# Reading a nanobody interface on a bacterial luciferase domain-containing protein

The surface this nanobody covers is mostly helical, with alanines and larger nonpolar side chains lying among charged ones. It belongs to the target, a bacterial luciferase domain-containing protein.

Target sequence: MGDIARAIIAEVMSWPGVTSHPHRFGGVEFTLNHREIGHLHGDRLADLPFPARIRDELIASGRARPHHVLPESGWVSRWIRGPEDVALVIALFRLNYERLARIGKPHLQ

Starting nanobody: QVQLQESGGGLVQPGGSLRLSCAASGFPVSKYIMSWVRQAPGEGREWVSSILRVGGFKFYAKSVKGRFTIARDNVKNTLYLLMDSLKSDDTAVYYCAKEEATLGVVYSSWGQGTQVTVSS

Computed backbone of the complex, before any changes:
């Protein structure tokens, strides 16, 4: 596991309630309240599920691309080309974490 | 009242050294990803280095790796960039930036910048 992936995992796992699980192809998946925040494939790629409106905004602003396999889905992909992308990837995970944290609050049930 | 104030720039010879400082107020530097970004005349902003909140991770642009060191003093609430082996290509205004992982922005606050000039 490379330094970029270790740094992203360390940051995301510091957020209250986050758990990690193996993801296919040797990846790491982050979860809050049984919903996936997103996952990493090594130091190369982050995939995140968003509602279509948020996905479309992220794609239009250049912060992410349509999912590399499922481009019609609510998923986006962010390729990690180097260390300059670490803050951007963390920002994407944080965006989805905060969205999911608001959905999962017990008093909203 | 988030404020970032860079200092420590100046005129140096190639091969020289400088230490840039970024005094932060209104927030603890320990709770955010902090970055240095530079802008040379007539160019866009170029990411230089980041220090992460967790784990002590530090990252550098390829052009500065091995020559620059990012550091953080949580007691003084100050970010540093130690620059060694300076080259003319390092001439730029250097900004420190606070990362904020919110919708729409990666860097939410910037300082005024400090000029570094490396002349042969």
């Amino acid at each position: 596991m490379g330094d970029i992936a270790r740094a992203i995992i360390a940051e995301v796992m510091s957020w209250p309630g986050v758990t990690s699980h193996p993801h296919r192809f040797g990846g790491v998946e982050f979860t809050l309240n049984h919903r996936e925040i997103g996952h990493l494939h090594g130091d190369r790629l982050a995939d995140l599920p968003f509602p279509a409106r948020i996905r479309d905004e992220l794609i239009a602003s250049g912060r992410a691309r349509p999912h590399h396999v499922l481009p019609e889905s609510g998923w986006v992909s962010r390729w990690i080309r180097g260390p300059e992308d670490v803050a951007l990837v963390i920002a994407l995970f944080r965006l989805n974490y905060e969205r999911l944290a608001r959905i999962g609050k017990p008093h909203l049930q | 009242q988030v404020q970032l104030q860079e200092s420590g720039g100046g005129l140096v010879q190639p091969g020289g050294s400088l230490r840039l400082s970024c005094a932060a107020s209104g927030f603890p530097v320990s709770k955010y990803i902090m970055s240095w970004v530079r802008q040379a005349p007539g160019e866009g902003r170029e990411w230089v280095s980041s220090i992460l909140r967790v784990g002590g991770f530090k990252f550098y642009a390829k052009s500065v790796k091995g020559r620059f060191t990012i550091a953080r003093d949580n007691v003084k609430n100050t970010l540093y960039l130690l620059m060694d082996s300076l080259k003319s290509d390092d001439t730029a205004v250097y900004y420190c930036a606070k990362e904020e992982a919110t919708l729409g922005v990666v860097y939410s606050s910037w300082g005024q910048g400090t000029q570094v000039t490396v002349s042969s």

Numbering runs sequentially along each chain and follows no antibody scheme. Target residues are labelled as such, and all others belong to the binder. Structures and outcomes are computed, not measured: each comparison rests on how a structure predictor scores the interface.

At the start, CDR2 lies along the target helix carrying A7 and E11, while CDR1, CDR3 and framework W47 meet the target helix around A87. Each trial mutates the working design, the best so far.

## Trial 1

Two CDR2 mutations come together: V to F at position 54 and F to M at position 57. V54 rests against target A10 and E11, and F57 against target R6 and A7. The variant is a far poorer predicted binder and is dropped. It cannot be placed reliably, so its contacts offer no explanation.

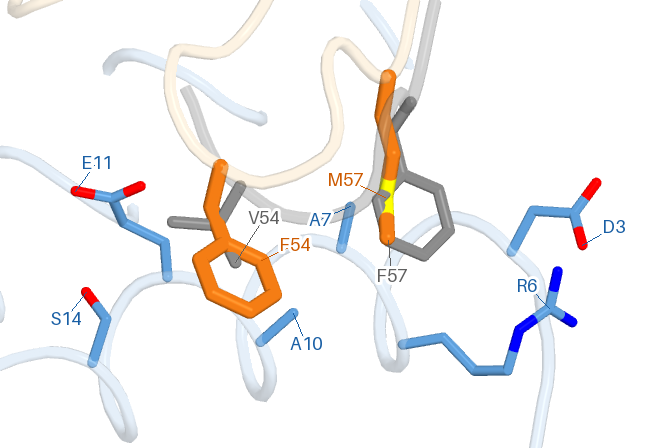
Mutations at 54 (V to F) and 57 (F to M), with old side chains gray, new ones orange and target residues, including R6, A7, A10 and E11, blue. Each close-up shows one of several predicted models, with close polar atoms joined by dashes; the text counts only contacts that most of the models share.

## Trial 2

The mutations are V to F at position 29, L to E at position 52 and A to L at position 101. V29 in CDR1 has no stable contact, L52 in CDR2 meets target A7, V86 and I90, and A101 in CDR3 meets target A91 and R94. Together they are expected to hurt greatly. No dependable pose emerges. A carboxylate in the nonpolar surroundings of L52 is a plausible cause, but is not tested alone.

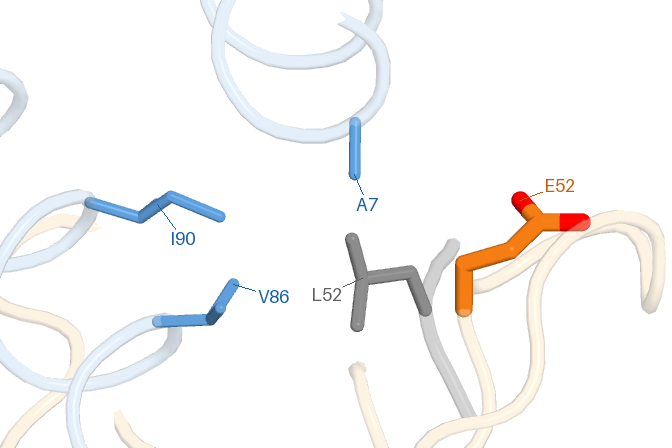
L to E at position 52, overlaid on the earlier pose beside target A7, V86 and I90.

## Trial 3

F to N at position 59 accompanies L to W at position 103. F59 in CDR2 spans target D3, I4, A7, P83 and V86, whereas L103 in CDR3 grazes target E57, R63 and L95. The pair is predicted to be strongly deleterious. Placement is uncertain, perhaps because asparagine cannot replace the ring's broad coverage.

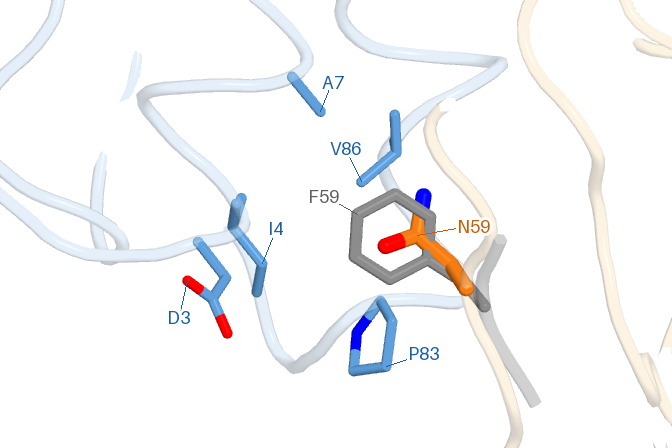
F to N at position 59, with target D3, I4, A7, P83 and V86.

## Trial 4

This trial combines F to S at position 57 with V to L at position 105. F57 contacts target R6 and A7, and V105 in CDR3 brushes target R63. The variant is superior by the score and becomes the working design. S57 only skims target A7, and L105 only skims target R63. The V54 backbone gains a hydrogen bond to target E11, while F59 loses target V86. The new bond may contribute, but neither mutation can be credited separately.

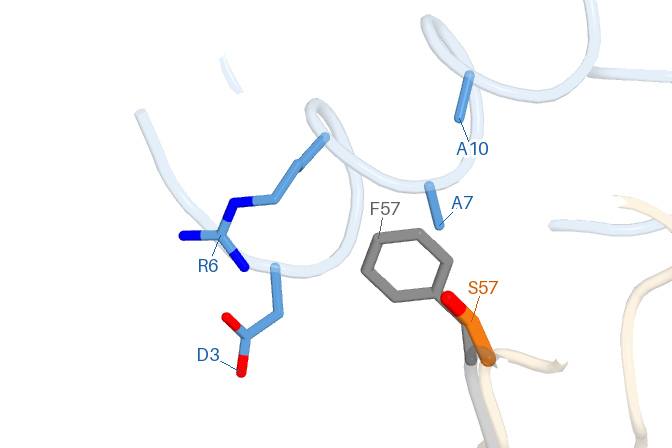
F to S at position 57, near target R6 and A7.

## Trial 5

The mutation is L to R at position 105, where leucine lightly touches target R63. It is predicted to be about neutral, and L105 stays. Arginine makes similarly faint contact, suggesting a tolerant, exposed position. Contacts gained elsewhere, with target E57, R63 and V86, bring no clear advantage.

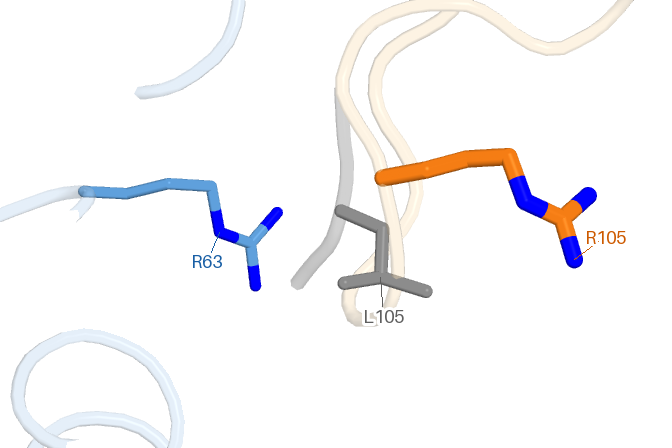
L to R at position 105, beside target R63.

## Trial 6

V to S at position 54 replaces a residue that contacts target A10 and E11 and bonds to the latter through its backbone. A weaker binder is expected, so valine stays. Serine preserves both interactions with target E11 but loses target A10. That lost nonpolar contact probably matters, even though F59 regains target V86.

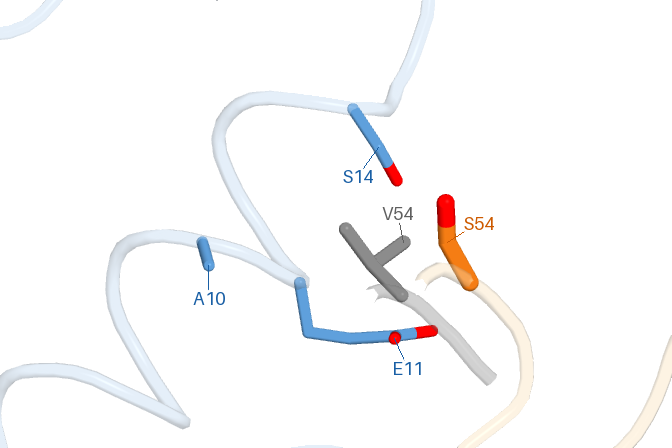
V to S at position 54, with target A10, E11 and S14.

## Trial 7

The mutations are L to T at position 52, R to Y at position 53 and L to Y at position 103. L52 meets target A7, V86 and I90, and L103 grazes target L95. R53 in CDR2 forms a salt bridge with target E11 and a hydrogen bond with target S14. The result is far inferior by the score.

The pose shifts: T52 bonds to target E11, Y53 lies against target W15 and R94, and the Y103 backbone bonds to target R63. These gains apparently cannot offset losing the salt bridge and the contacts of V54.

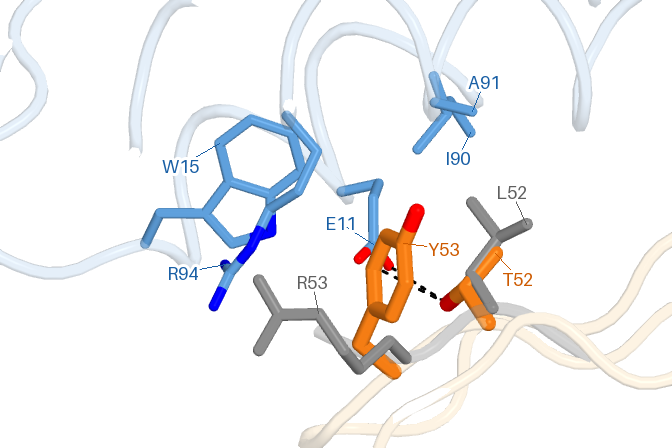
Mutations at 52 (L to T) and 53 (R to Y) near target E11, W15 and R94, with the old binder overlaid on the new pose.

## Trial 8

R to G at position 53 joins S to D at position 57 and L to V at position 103. R53 engages target E11 and S14, while S57 and L103 skim target A7 and L95, respectively. Predicted binding is much poorer. G53 makes a backbone bond to target E11, D57 contacts target A7, and V103 contacts target I54, E57 and L95. Losing the salt bridge, along with contacts to target A10 and A91, likely outweighs these additions.

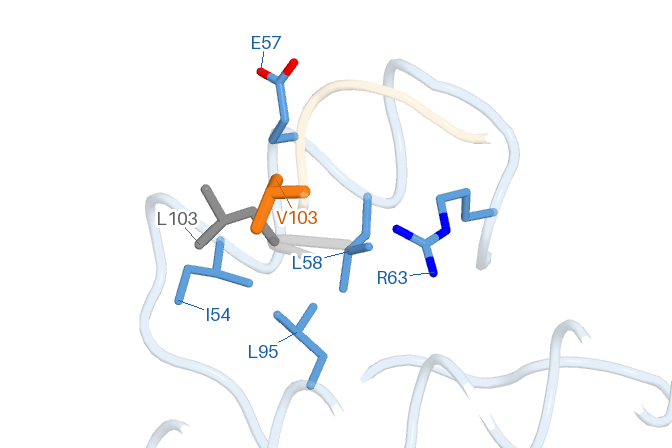
L to V at position 103 near target I54, E57 and L95, with the old binder overlaid on the new pose.

## Trial 9

Three side chains grow: L to F at position 52, S to T at position 57 and G to L at position 104. L52 sits among target A7, V86 and I90, S57 skims target A7, and G104 in CDR3 brushes target L58, R63 and L95. The combination is expected to hurt severely. Crowding is possible, but there is no trustworthy pose to check.

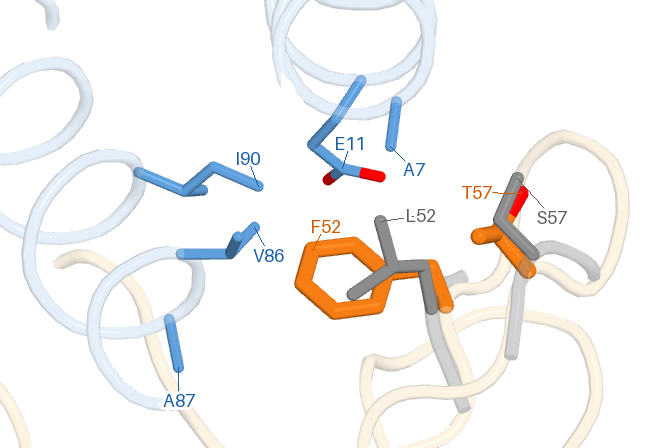
Mutations at 52 (L to F) and 57 (S to T), near target A7, V86 and I90.

## Trial 10

Here the mutations are V to T at position 54, F to W at position 59 and G to S at position 104. V54 contacts target A10 and E11, F59 covers target I4, A7 and P83, and G104 brushes target L58, R63 and L95. A much weaker binder is expected.

T54 adds hydrogen bonds to target E11 and S14, W59 adds target D3 and V86, and S104 has no lasting contact. Meanwhile, position 54 loses target A10 and A101 loses target A91. The extra bonds may be poor compensation, since polar groups must shed water to form them.

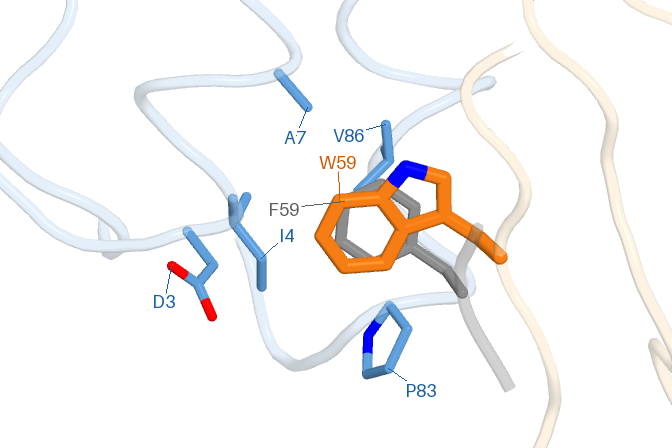
F to W at position 59, with target D3, I4, A7, P83 and V86.

## Trial 11

I to V at position 33 comes with L to K at position 52 and S to R at position 57. I33 in CDR1 contacts target A87 and I90, L52 meets target A7, V86 and I90, and S57 grazes target A7. The set is predicted to be highly deleterious. The binding geometry is unresolved, though a charge at position 52 is again a suspect.

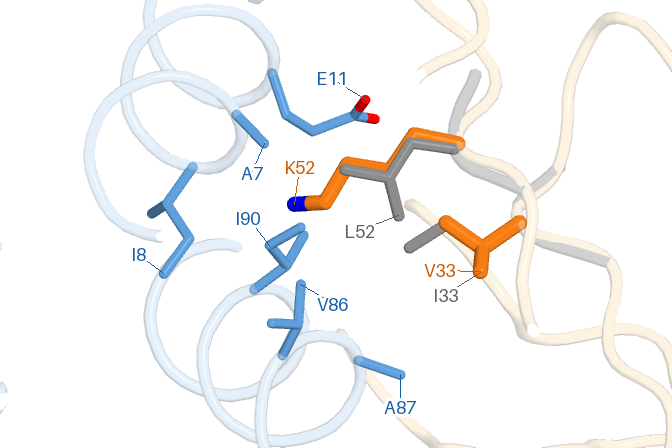
Mutations at 33 (I to V) and 52 (L to K), overlaid on the earlier pose near target A7, V86, A87 and I90.

## Trial 12

The mutations are R to E at position 53, F to L at position 59 and V to I at position 106. R53 engages target E11 and S14, and F59 covers target I4, A7 and P83. V106 in CDR3 contacts target L88 and A91, with a backbone bond to target R63. By the score, the variant is greatly inferior. It has no reliable placement, and repulsion between E53 and target E11 is one possible reason.

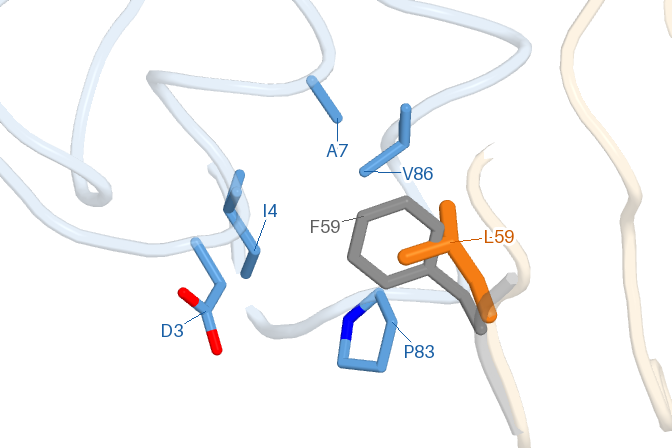
F to L at position 59, near target I4, A7 and P83.

## Trial 13

A to L at position 101 enlarges a side chain touching target A91. This is predicted to be beneficial and enters the working design. Leucine keeps that contact and reaches target I90, which I33 and L52 relinquish. CDR3 also gains contacts with target R63 and A87, although V54 loses its backbone bond. Leucine probably fills the space against the helix better, a benefit hidden among the mutations of trial 2.

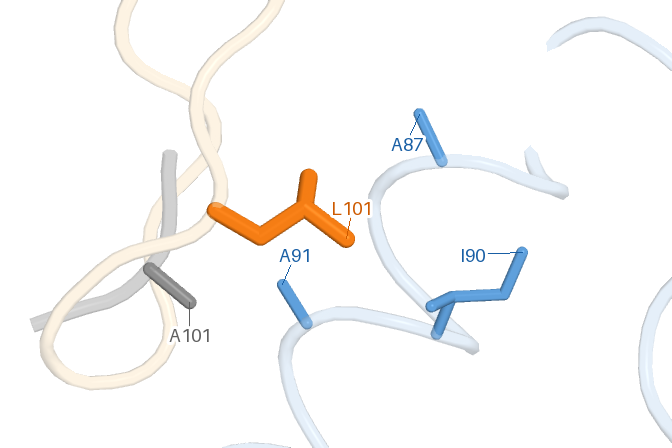
A to L at position 101, with target A87, I90 and A91.

## Trial 14

V to T at position 54 is paired with L to W at position 105. V54 contacts target A10 and E11, and L105 now rests on target R63. The pair is expected to hurt and is set aside. W105 adds target S61, while T54 bonds to target E11 and S14 but loses target A10. As with serine in trial 6, that loss may be responsible.

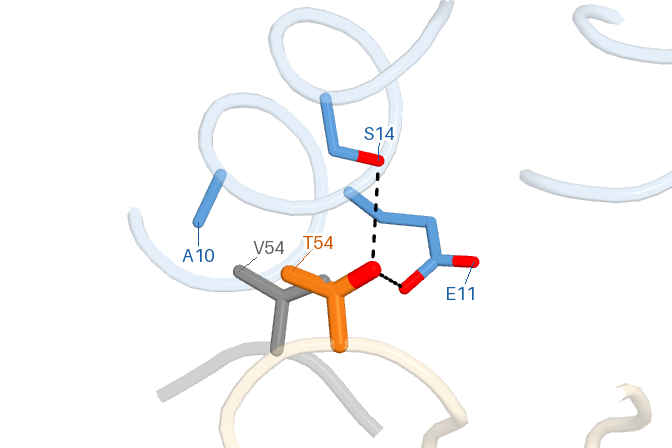
V to T at position 54, with target A10, E11 and S14.

## Trial 15

The single mutation is I to W at position 33, where isoleucine contacts target A87. It gives a far poorer predicted binder. Tryptophan touches target V86, A87 and I90, so lost contacts do not explain the result. Its bulk may fit awkwardly against the helix.

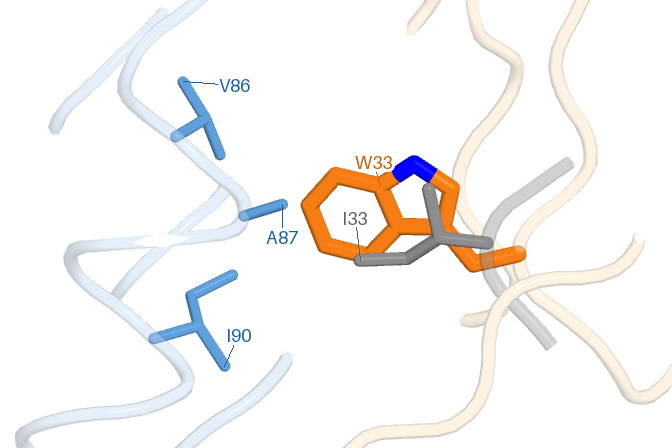
I to W at position 33, with target V86, A87 and I90.

## Trial 16

The mutations are S to F at position 57, E to D at position 100 and L to F at position 105. S57 grazes target A7, E100 in CDR3 has no stable contact, and L105 meets target R63. The variant is expected to be a stronger binder and becomes the working design. F57 covers target R6 and A7, D100 still lacks a steady partner, and F105 rests on target R63. The restored ring may help, but trial 4 improved while removing it, so its contribution is uncertain.

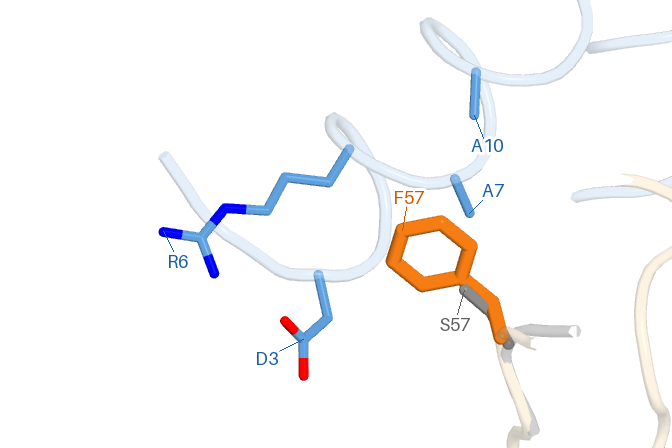
S to F at position 57, near target R6 and A7.

## Trial 17

I to W at position 33 is tried in the new working design, where I33 still contacts target A87. It is predicted to be strongly deleterious. Tryptophan again reaches target V86, A87 and I90, but L103 and G104 lose backbone bonds to target R63, suggesting that the large ring disturbs CDR3.

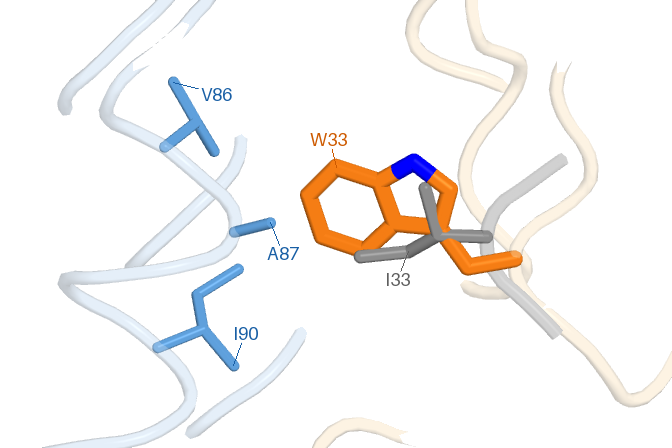
I to W at position 33, beside target V86, A87 and I90.

## What this target wants

The best design comes from trial 16 and is a far better predicted binder than the start. Its net mutations are E to D at position 100, A to L at position 101 and V to F at position 105.

Final nanobody: QVQLQESGGGLVQPGGSLRLSCAASGFPVSKYIMSWVRQAPGEGREWVSSILRVGGFKFYAKSVKGRFTIARDNVKNTLYLLMDSLKSDDTAVYYCAKEDLTLGFVYSSWGQGTQVTVSS

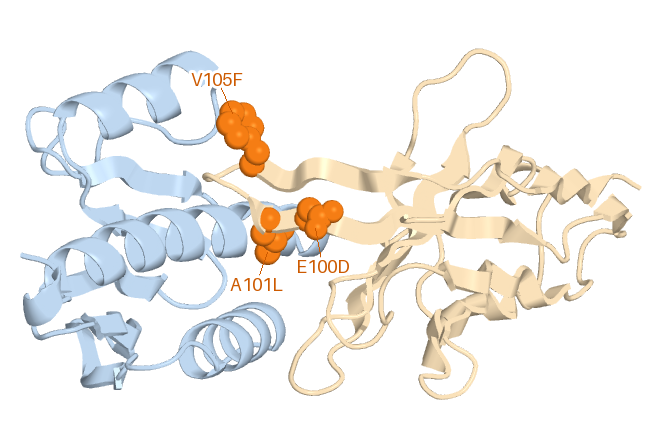
The final complex, with the target pale blue, the binder pale orange and side chains that differ from the start as orange spheres.

The predictions favor medium-sized nonpolar side chains against the helices: I33, L101 and V106 around target A87, L52 at target A7, and V54 at target A10. Single mutations support the choices at 33, 54 and 101. Aromatic W47, F57 and F59 extend the coverage, R53 pairs its positive charge with target E11, and the CDR3 backbone hydrogen-bonds to target R63. Position 105 appears comparatively permissive.

The predictions disfavor tryptophan at 33 and small polar residues at 54. On the weaker evidence of combined mutations, they also disfavor a charge at 52 and replacing R53 or F59. Overall, they reward a snug nonpolar fit with the salt bridge preserved more than they reward additional contacts.